# Side-chain swaps in a nanobody against the molybdopterin synthase sulfur carrier subunit

A phenylalanine on a β-strand, surrounded by leucine, methionine, alanine and a second phenylalanine, marks the site that this nanobody addresses on the molybdopterin synthase sulfur carrier subunit. All structures and effects on binding described here come from a predictive model and are not measurements.

Target sequence: MMKVLFFASYREQLNCNELMLSADEQPATLSELRKQLSEKGDDWREVMEDGRTLVAVNQAMTRRDAELKDGDEVAFFPPVTGG

Starting nanobody: QVQLVESGGGLVQAGGSLRLSCAASGRTDGLKITAWFRQAPGKEREFVAAVVDGDYPLYADSVKGRFTISRDNAKNTVFLQMNSLKPEDTAVYYCAATTSDGDFLDSDAYAYWGQGTQVTVSS

Predicted starting complex, target first:
């Protein structure tokens, strides 16, 4: 299982605190994960296509694409909002 | 309206451990993010670790696996357990906190700052 977590305003925007992805649902990279999640709806696309979104893999902040594997945890955080 | 006080810094040999504390006082019930930053002489202040949304820990890649951030909500205190210390960890460590969601990697996002506590790691 891969766990995907959403924090702060993303929880409300997506109406989702977490997703669990089974092995046959798991993308190989962060880029693929974002693309897969963007297909879930308009609110998801808005979040996943925002280049300012902050991401952590296994609680370590990352600024680049990364490989993902089973058992990984990915967390998404909104950038600083304009107010 | 929020005061942050760091403690626990000191001199330690490489490979050693220190535990920093950040005690918050005042109107603390609105705090959303508490973080540790550090600044070495001649360098910019850099993100070390944060506790977001209650108890979720986040780390800079350079300290992941060596440092552990935790929170004691009953005492309004956040801790940074620093293990396997290296000379490059030498810096003044600052506790910071904010009531807003935002880019917690950016020091400008934090409204409240402590005075800093010196950590020196000798080789």
């Amino acid at each position: 299982m891969m766990k995907v977590l959403f924090f702060a305003s993303y929880r409300e925007q997506l109406n989702c605190n977490e997703l669990m992805l089974s092995a046959d649902e798991q993308p190989a990279t962060l880029s693929e994960l974002r693309k897969q999640l963007s297909e879930k709806g308009d609110d998801w696309r808005e979040v996943m296509e925002d280049g300012r979104t902050l991401v952590a893999v296994n609680q370590a902040m990352t600024r680049r694409d990364a490989e993902l594997k089973d058992g990984d945890e990915v967390a998404f955080f909104p950038p600083v909002t304009g107010g | 309206q929020v005061q942050l006080v760091e403690s626990g810094g000191g001199l330690v040999q490489a490979g050693g451990s220190l535990r920093l504390s950040c005690a918050a006082s005042g109107r603390t019930d609105g705090l959303k993010i508490t973080a540790w930053f550090r600044q070495a002489p001649g360098k910019e202040r850099e993100f070390v670790a944060a506790v977001v949304d209650g108890d979720y820990p986040l780390y800079a890649d350079s300290v992941k696996g060596r440092f552990t951030i935790s929170r004691d909500n009953a005492k309004n205190t956040v801790f940074l357990q620093m293990n396997s210390l290296k000379p490059e960890d030498t810096a003044v460590y600052y506790c910071a906190a904010t009531t807003s969601d935002g880019d917690f990697l950016d020091s400008d996002a934090y409204a409240y700052w402590g005075q800093g506590t010196q950590v020196t790691v000798s080789s």

That residue is target Phe77, which the nanobody approaches with both CDR2 and CDR3. Numbering runs sequentially along each chain and follows no antibody scheme. Each design is made from and compared with the template, meaning the best design so far.

Design 1. Asp101Tyr replaces a CDR3 residue that rests against target Ala8. The swap is predicted to diminish binding. The tyrosine keeps that contact and forms a main-chain hydrogen bond with target Thr81, while binder Tyr56 loses touch with target Gln59. In this pose the large ring seems to find no additional surface to cover.

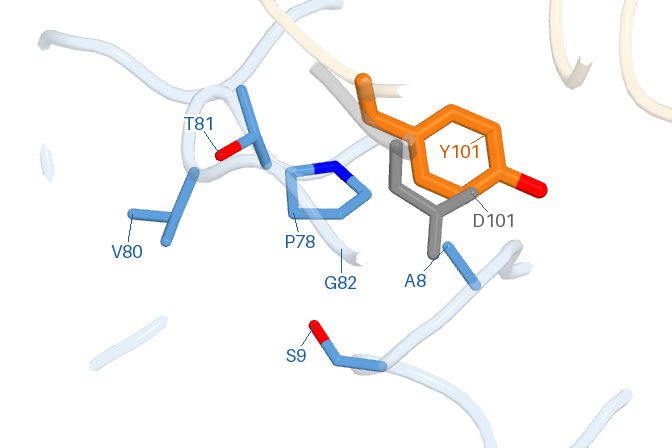
Asp101Tyr near target Ala8, Pro78, Val80 and Thr81, with the old side chain gray, the new one orange and target residues blue. These views use one predicted model apiece and draw its polar contacts as dashes; the discussion ignores those that don't recur across predictions.

Design 2. Tyr56Val + Asp103Leu + Leu105His alters both loops. In CDR2, Tyr56 lies against target Leu5, Phe7, Gln59, Glu73, Ala75 and Phe77 and hydrogen-bonds to Glu73. In CDR3, Asp103 touches target Leu54 and Val80, and Leu105 touches target Met61. The design scores far below the template, and the model cannot place it reliably. Loss of the broad tyrosine contact is a plausible cause, although the three swaps cannot be separated.

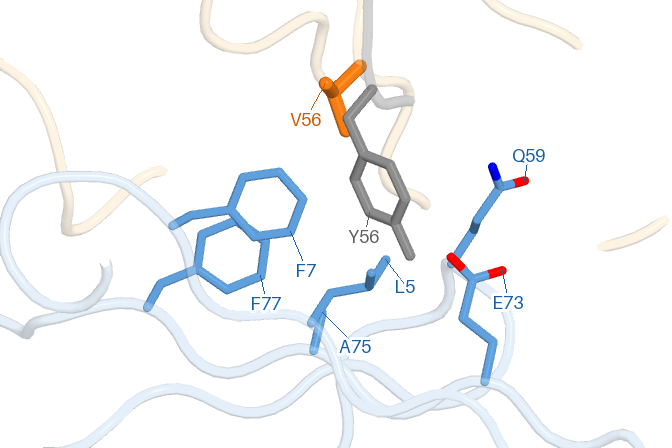
Tyr56Val with target Leu5, Phe7, Glu73 and Phe77.

Design 3. Tyr56Phe + Pro57Phe + Tyr59Gln changes Tyr56 again, along with Pro57, which touches target Gln59, and Tyr59, whose backbone pairs with target Gln59 and Met61. By the model, this nanobody is far less likely to bind. No dependable complex emerges. Removing the hydroxyl that bonds to target Glu73, or the proline that restrains the loop, could contribute, but neither change is isolated.

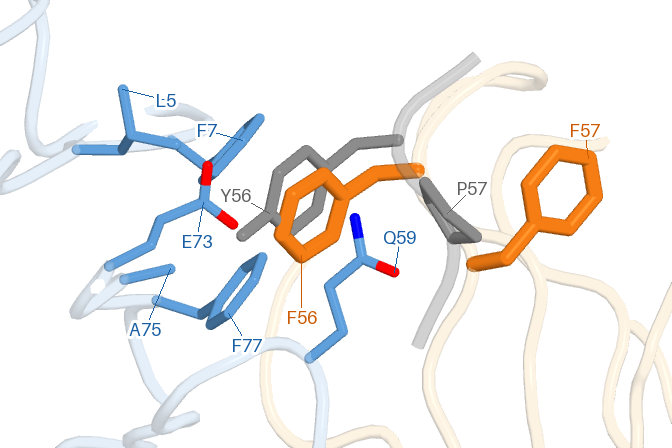
Tyr56Phe and Pro57Phe with target Phe7, Gln59, Glu73 and Phe77.

Design 4. Asp53Lys + Tyr59Ala + Phe104His reverses the charge of Asp53, which touches target Phe7 and forms a salt bridge with target Arg11. It also trims the backbone-paired Tyr59 and replaces Phe104, a CDR3 ring set against target Leu54, Met61 and Phe77. The combination is predicted to be damaging. Lys53 has no lasting contact, His104 misses target Leu54, and framework Lys64 no longer rests on target Gln59, whereas Ala59 keeps the backbone bonds. Charge repulsion and a more polar ring on a nonpolar patch are both possible causes.

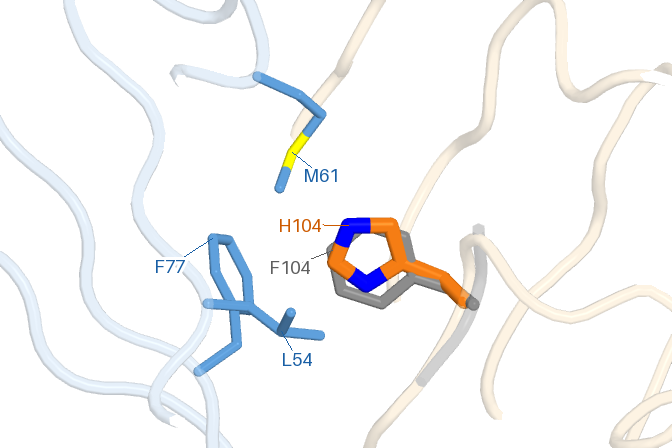
Phe104His with target Leu54, Met61 and Phe77.

Design 5. Ala109Leu enlarges a CDR3 residue that has no persistent contact with the target. It is predicted to boost binding, and this design becomes the template. The leucine makes no steady contact either, though binder Tyr59 now leans on target Gln59. The contacts do not clearly explain the gain.

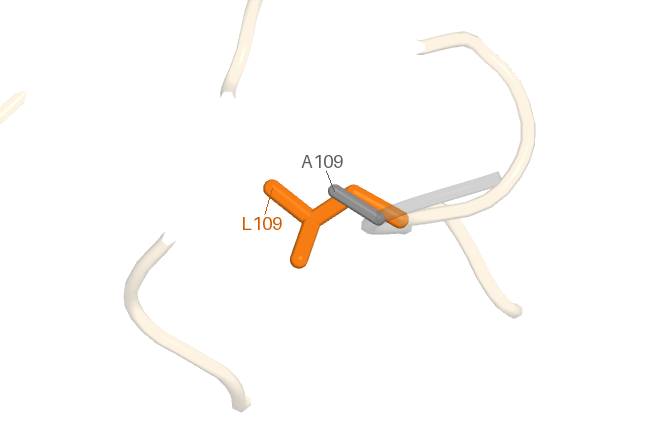
Ala109Leu, with no target residue near enough to draw.

Design 6. Leu58Phe puts a ring where a CDR2 leucine meets target Gln59, Met61 and Phe77. The nanobody is predicted to bind far more weakly. Phe58 additionally reaches target Phe7, Ala56 and Ala75, but binder Tyr56 loses its bond to target Glu73 and its contact with Gln59. Binder Val52 also replaces Asp53 against target Phe7. The ring probably crowds a surface that Tyr56 already occupies.

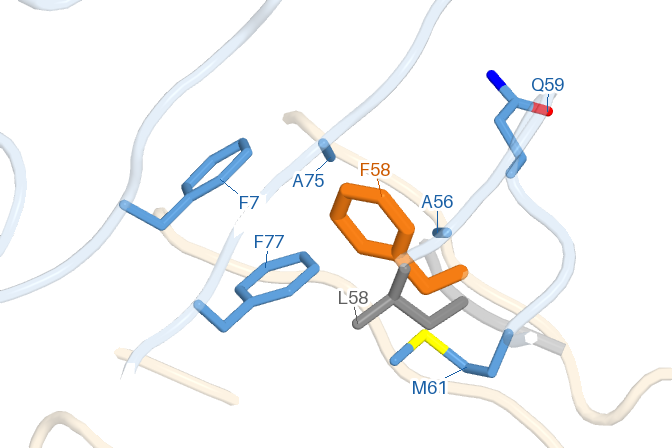
Leu58Phe among target Phe7, Ala56, Gln59, Met61, Ala75 and Phe77.

Design 7. Asp101His replaces an aspartate that, in this template, only grazes target Val80 and Thr81. The result scores below the template. Histidine settles against target Ala8 and makes a backbone hydrogen bond to target Thr81. These contacts resemble those of design 1 and offer no evident reason for the decline.

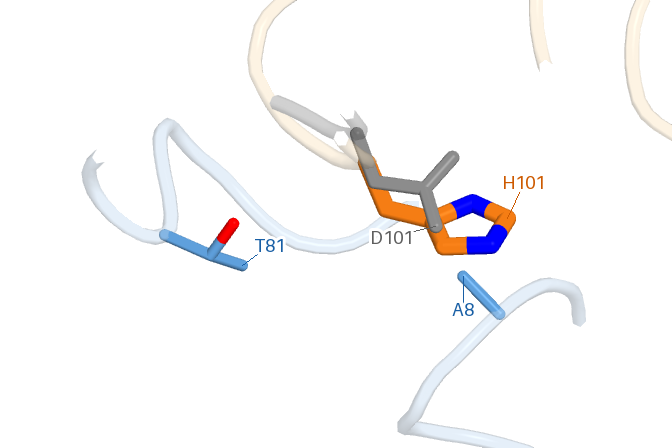
Asp101His with target Ala8 and Thr81.

Design 8. Tyr56Asn substitutes a small amide for the ring that covers target Leu5, Phe7, Gln59, Ala75 and Phe77 and bonds to Glu73. Binding is predicted to diminish sharply. The model settles on no reliable arrangement. Asparagine can form hydrogen bonds, but it is presumably too short and polar to cover this largely hydrophobic face.

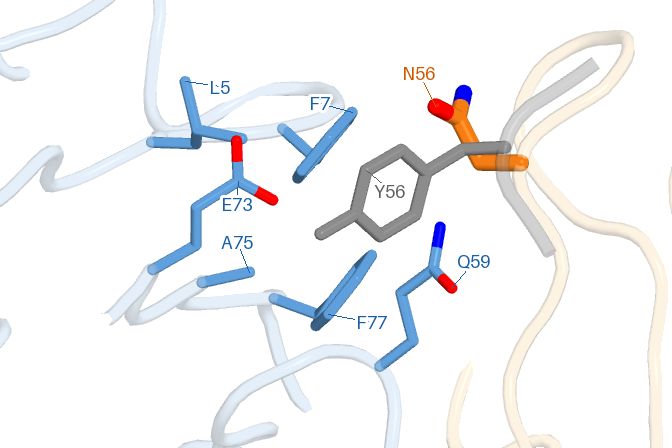
Tyr56Asn with target Leu5, Phe7, Glu73 and Phe77.

Design 9. Leu58Val shortens the side chain lying against target Gln59, Met61 and Phe77. The swap is predicted to be advantageous and joins Ala109Leu in the template. Valine retains target Met61 and Phe77 and gives up Gln59. Together with design 6, this suggests that a compact hydrophobic residue lets CDR2 sit more comfortably, even though it touches less.

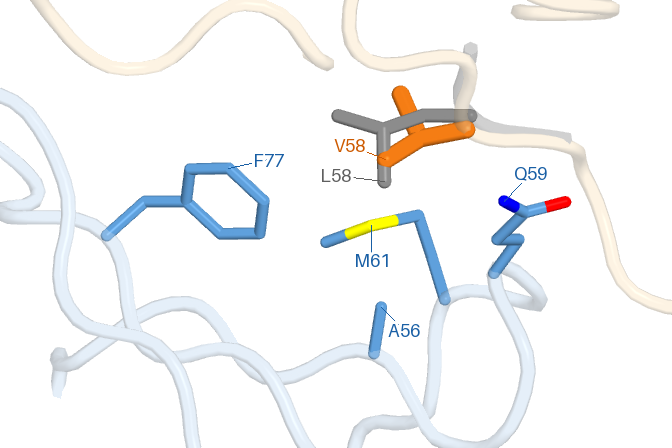
Leu58Val with target Ala56, Gln59, Met61 and Phe77.

Design 10. Asp101Tyr is applied to the current template, where the aspartate brushes target Ala8, Val80 and Thr81. This design is predicted to bind more tightly and is carried forward. Tyr101 lies against target Ala8, Pro78 and Val80, hydrogen-bonds to the Pro78 backbone and makes a backbone bond to Thr81. The same swap scores below its template in design 1, so Leu58Val, Ala109Leu or both apparently allow the ring a better seat on these target loops.

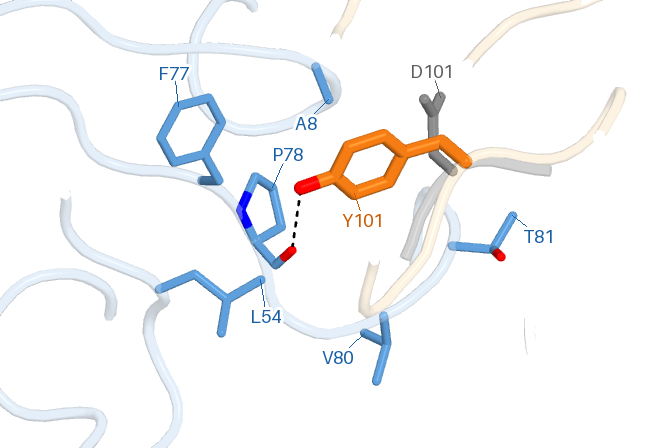
Asp101Tyr with target Ala8, Pro78, Val80 and Thr81.

Design 11. Tyr56Ala removes the ring spanning target Leu5, Phe7, Ala75 and Phe77, along with its bond to Glu73. It is predicted to be severely damaging. The nanobody's position becomes uncertain, probably because a methyl group supplies neither the broad surface nor the polar tip of tyrosine.

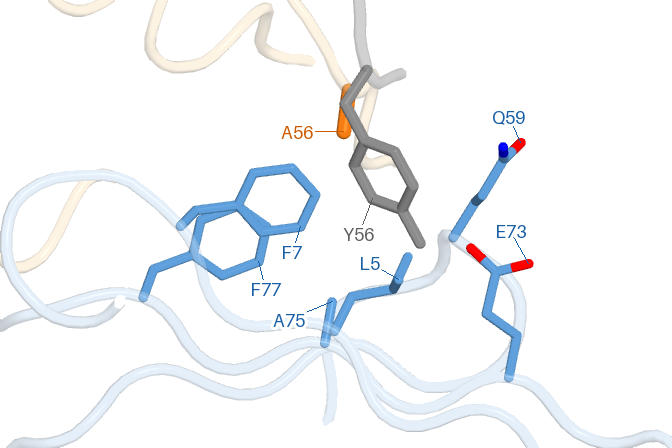
Tyr56Ala with target Leu5, Phe7, Glu73 and Phe77.

Design 12. Phe104Arg exchanges the CDR3 ring that contacts target Leu54, Met61 and Phe77. By the model, the design is much less likely to bind. No trustworthy pose is found. Burying a charge among three nonpolar side chains would be expected to cost hydration without providing a compensating partner.

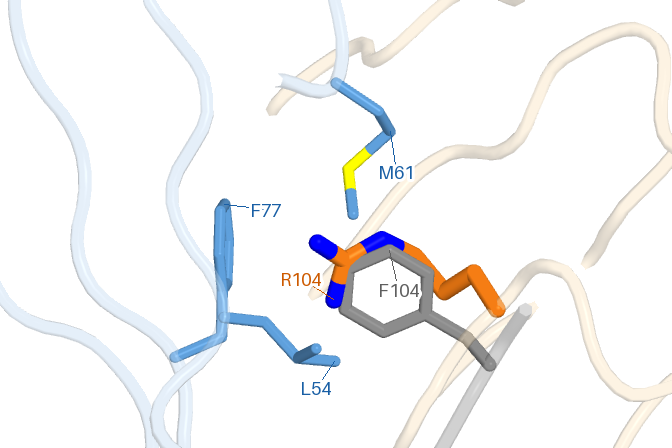
Phe104Arg with target Leu54, Met61 and Phe77.

Design 13. Thr98Pro + Gly102Val + Asp103Asn changes three CDR3 residues. Thr98 has no stable target contact, Gly102 skims target Pro78 through Thr81, and Asp103 touches target Leu54 and pairs its backbone with Pro79. The design scores above the template and replaces it. Asn103 rests on target Leu54 and Pro79, and its backbone now pairs with Val80. Pro98 still lacks a steady contact, and Val102 only brushes target Val80. Binder Leu109 reaches target Thr81, while Asp53 loses its salt bridge to target Arg11. A stiffer loop may fit the target's C-terminal stretch better, but no single swap can be credited.

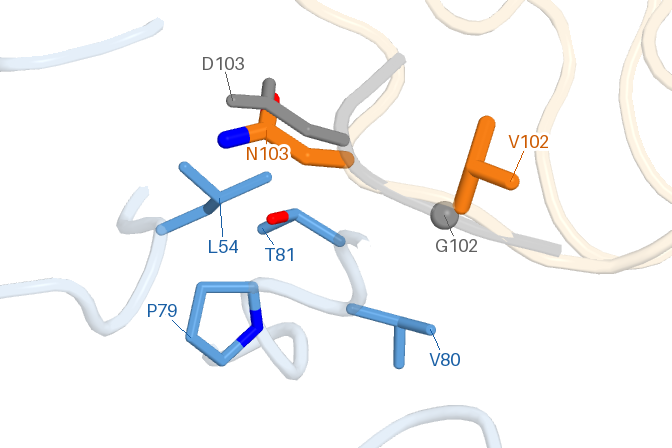
Asp103Asn and Gly102Val with target Leu54, Pro79, Val80 and Thr81.

Design 14. Tyr101Asp restores the starting residue where tyrosine contacts target Ala8, Pro78 and Val80 and bonds to the Pro78 backbone. The reversal is predicted to diminish binding greatly. Aspartate makes only glancing contacts, binder Asn103 leaves target Pro79, and binder Leu109 leaves target Thr81. The salt bridge to target Arg11 returns without compensating. The tyrosine appears to hold other CDR3 residues in place.

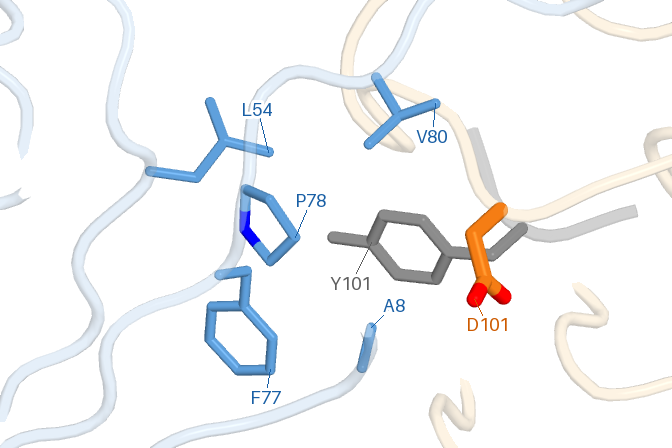
Tyr101Asp with target Ala8, Pro78 and Val80.

Design 15. Leu105Trp enlarges a CDR3 residue that sits against target Met61. It scores far below the template. Tryptophan adds a contact with target Leu54, but binder Asn103 loses its backbone bond to target Val80, and binder Leu109 parts from target Thr81. The bulky indole probably displaces the loop.

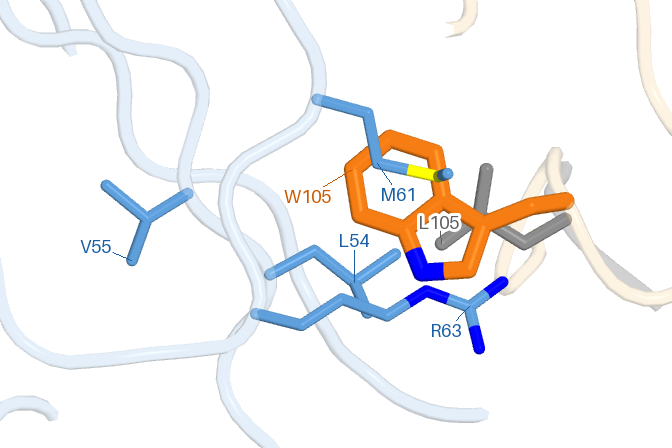
Leu105Trp with target Leu54, Val55, Met61 and Arg63.

Design 16. Tyr101Val puts a small branched side chain in place of the ring on target Ala8, Pro78 and Val80. Much weaker binding is predicted. Valine makes only a main-chain bond with target Thr81. Binder Asn103 and Leu109 lose their hold on target residues 79 to 81, although the bridge to target Arg11 re-forms. Hydrophobic character alone seems insufficient here.

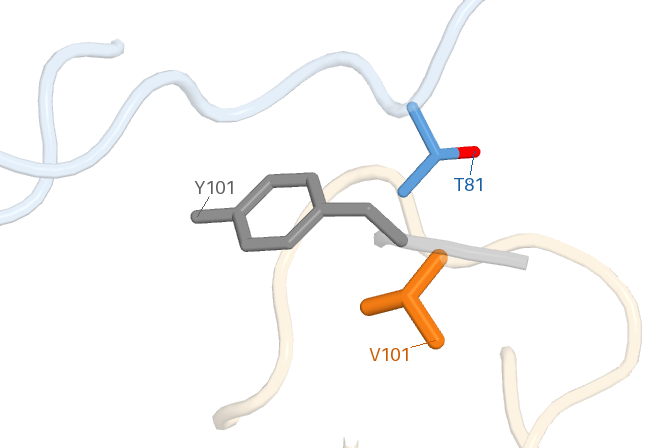
Tyr101Val near target Thr81, with the old binder laid onto the new pose.

Design 17. Phe104Arg is made in the template with the altered CDR3, where the ring still meets target Leu54, Met61 and Phe77. The swap is predicted to be highly damaging. As in design 12, the model cannot position the nanobody with confidence, which suggests that this patch accommodates arginine poorly with either version of the loop.

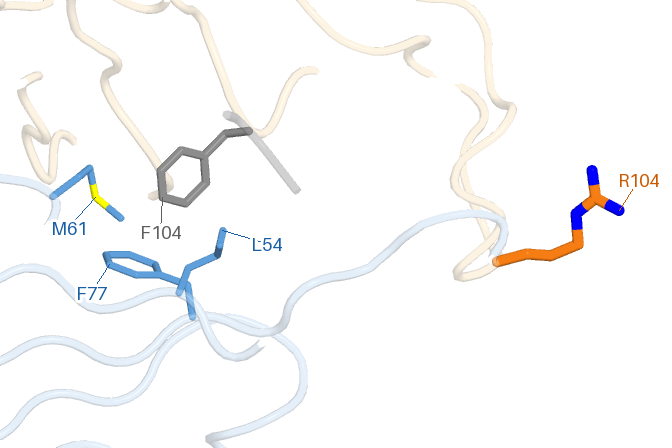
Phe104Arg with target Leu54, Met61 and Phe77, the variant laid onto the earlier design's pose.

Design 18. Tyr101Ile introduces an aliphatic side chain where tyrosine touches target Ala8, Pro78 and Val80. The model makes this design far less likely to bind. Isoleucine scarcely reaches target Val80, and the contacts elsewhere shift just as in design 16. The position probably depends on tyrosine's length, flat ring and bond to the target Pro78 backbone.

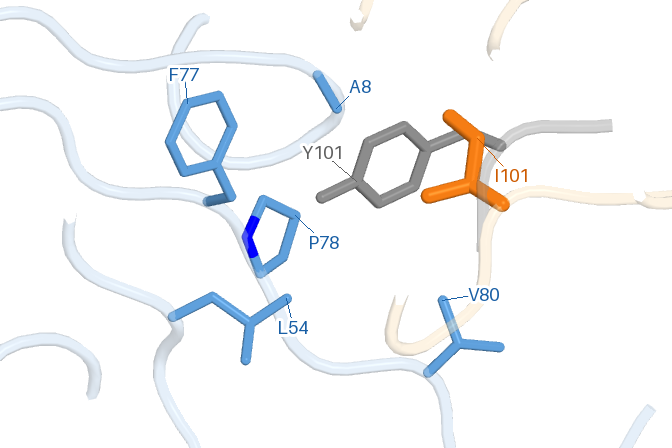
Tyr101Ile with target Ala8, Pro78 and Val80.

Design 19. Tyr56Val, now on its own, replaces the ring contacting target Leu5, Phe7, Gln59, Glu73, Ala75 and Phe77. The nanobody is predicted to bind much more weakly. Valine retains only target Phe7. Framework Lys64 gains a bond to the target Asn58 backbone, but binder Asp53, Asn103 and Leu109 lose their links to target Phe7, Val80 and Thr81, respectively. Tyr56 thus appears to steady both loops.

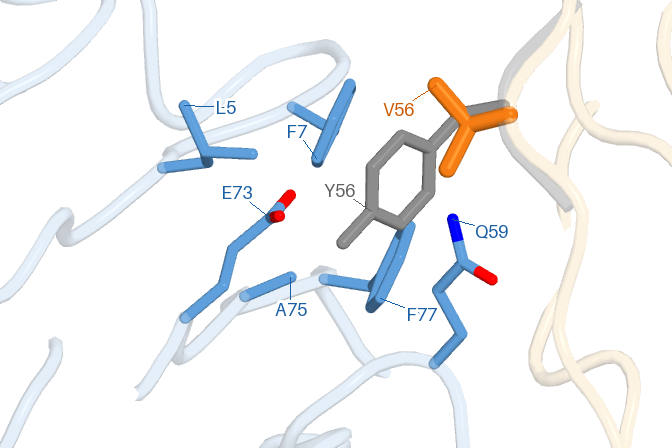
Tyr56Val with target Leu5, Phe7, Glu73 and Phe77.

The best overall is design 13, which carries Leu58Val + Thr98Pro + Asp101Tyr + Gly102Val + Asp103Asn + Ala109Leu. It scores far above the starting nanobody, and its interface is predicted with confidence.

Final nanobody: QVQLVESGGGLVQAGGSLRLSCAASGRTDGLKITAWFRQAPGKEREFVAAVVDGDYPVYADSVKGRFTISRDNAKNTVFLQMNSLKPEDTAVYYCAAPTSYVNFLDSDLYAYWGQGTQVTVSS

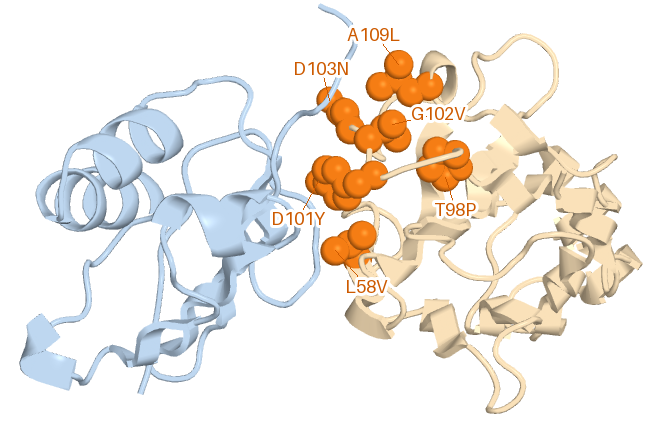
The final complex, with the target pale blue, the binder pale orange and side chains that differ from the start as orange spheres.

The predictions favor a binder that covers the hydrophobic face around target Phe77 with two aromatic residues. Binder Tyr56 spans target Leu5, Phe7 and Ala75 while bonding to Glu73, and binder Phe104 lies on target Leu54 and Met61. Beside them, the model prefers a compact valine at binder position 58 and leucine over tryptophan at 105, while position 59 pairs with the target through its backbone. Once Val58 and Leu109 are present, it also favors Tyr101 against target Pro78 and Val80, with binder Pro98, Val102 and Asn103 supported only as a group. The swaps to avoid, by these predictions, are small residues at binder position 56, arginine at 104, aspartate or branched aliphatic residues at 101, and large rings at 58 or 105, which add contacts of their own while costing those of their neighbors.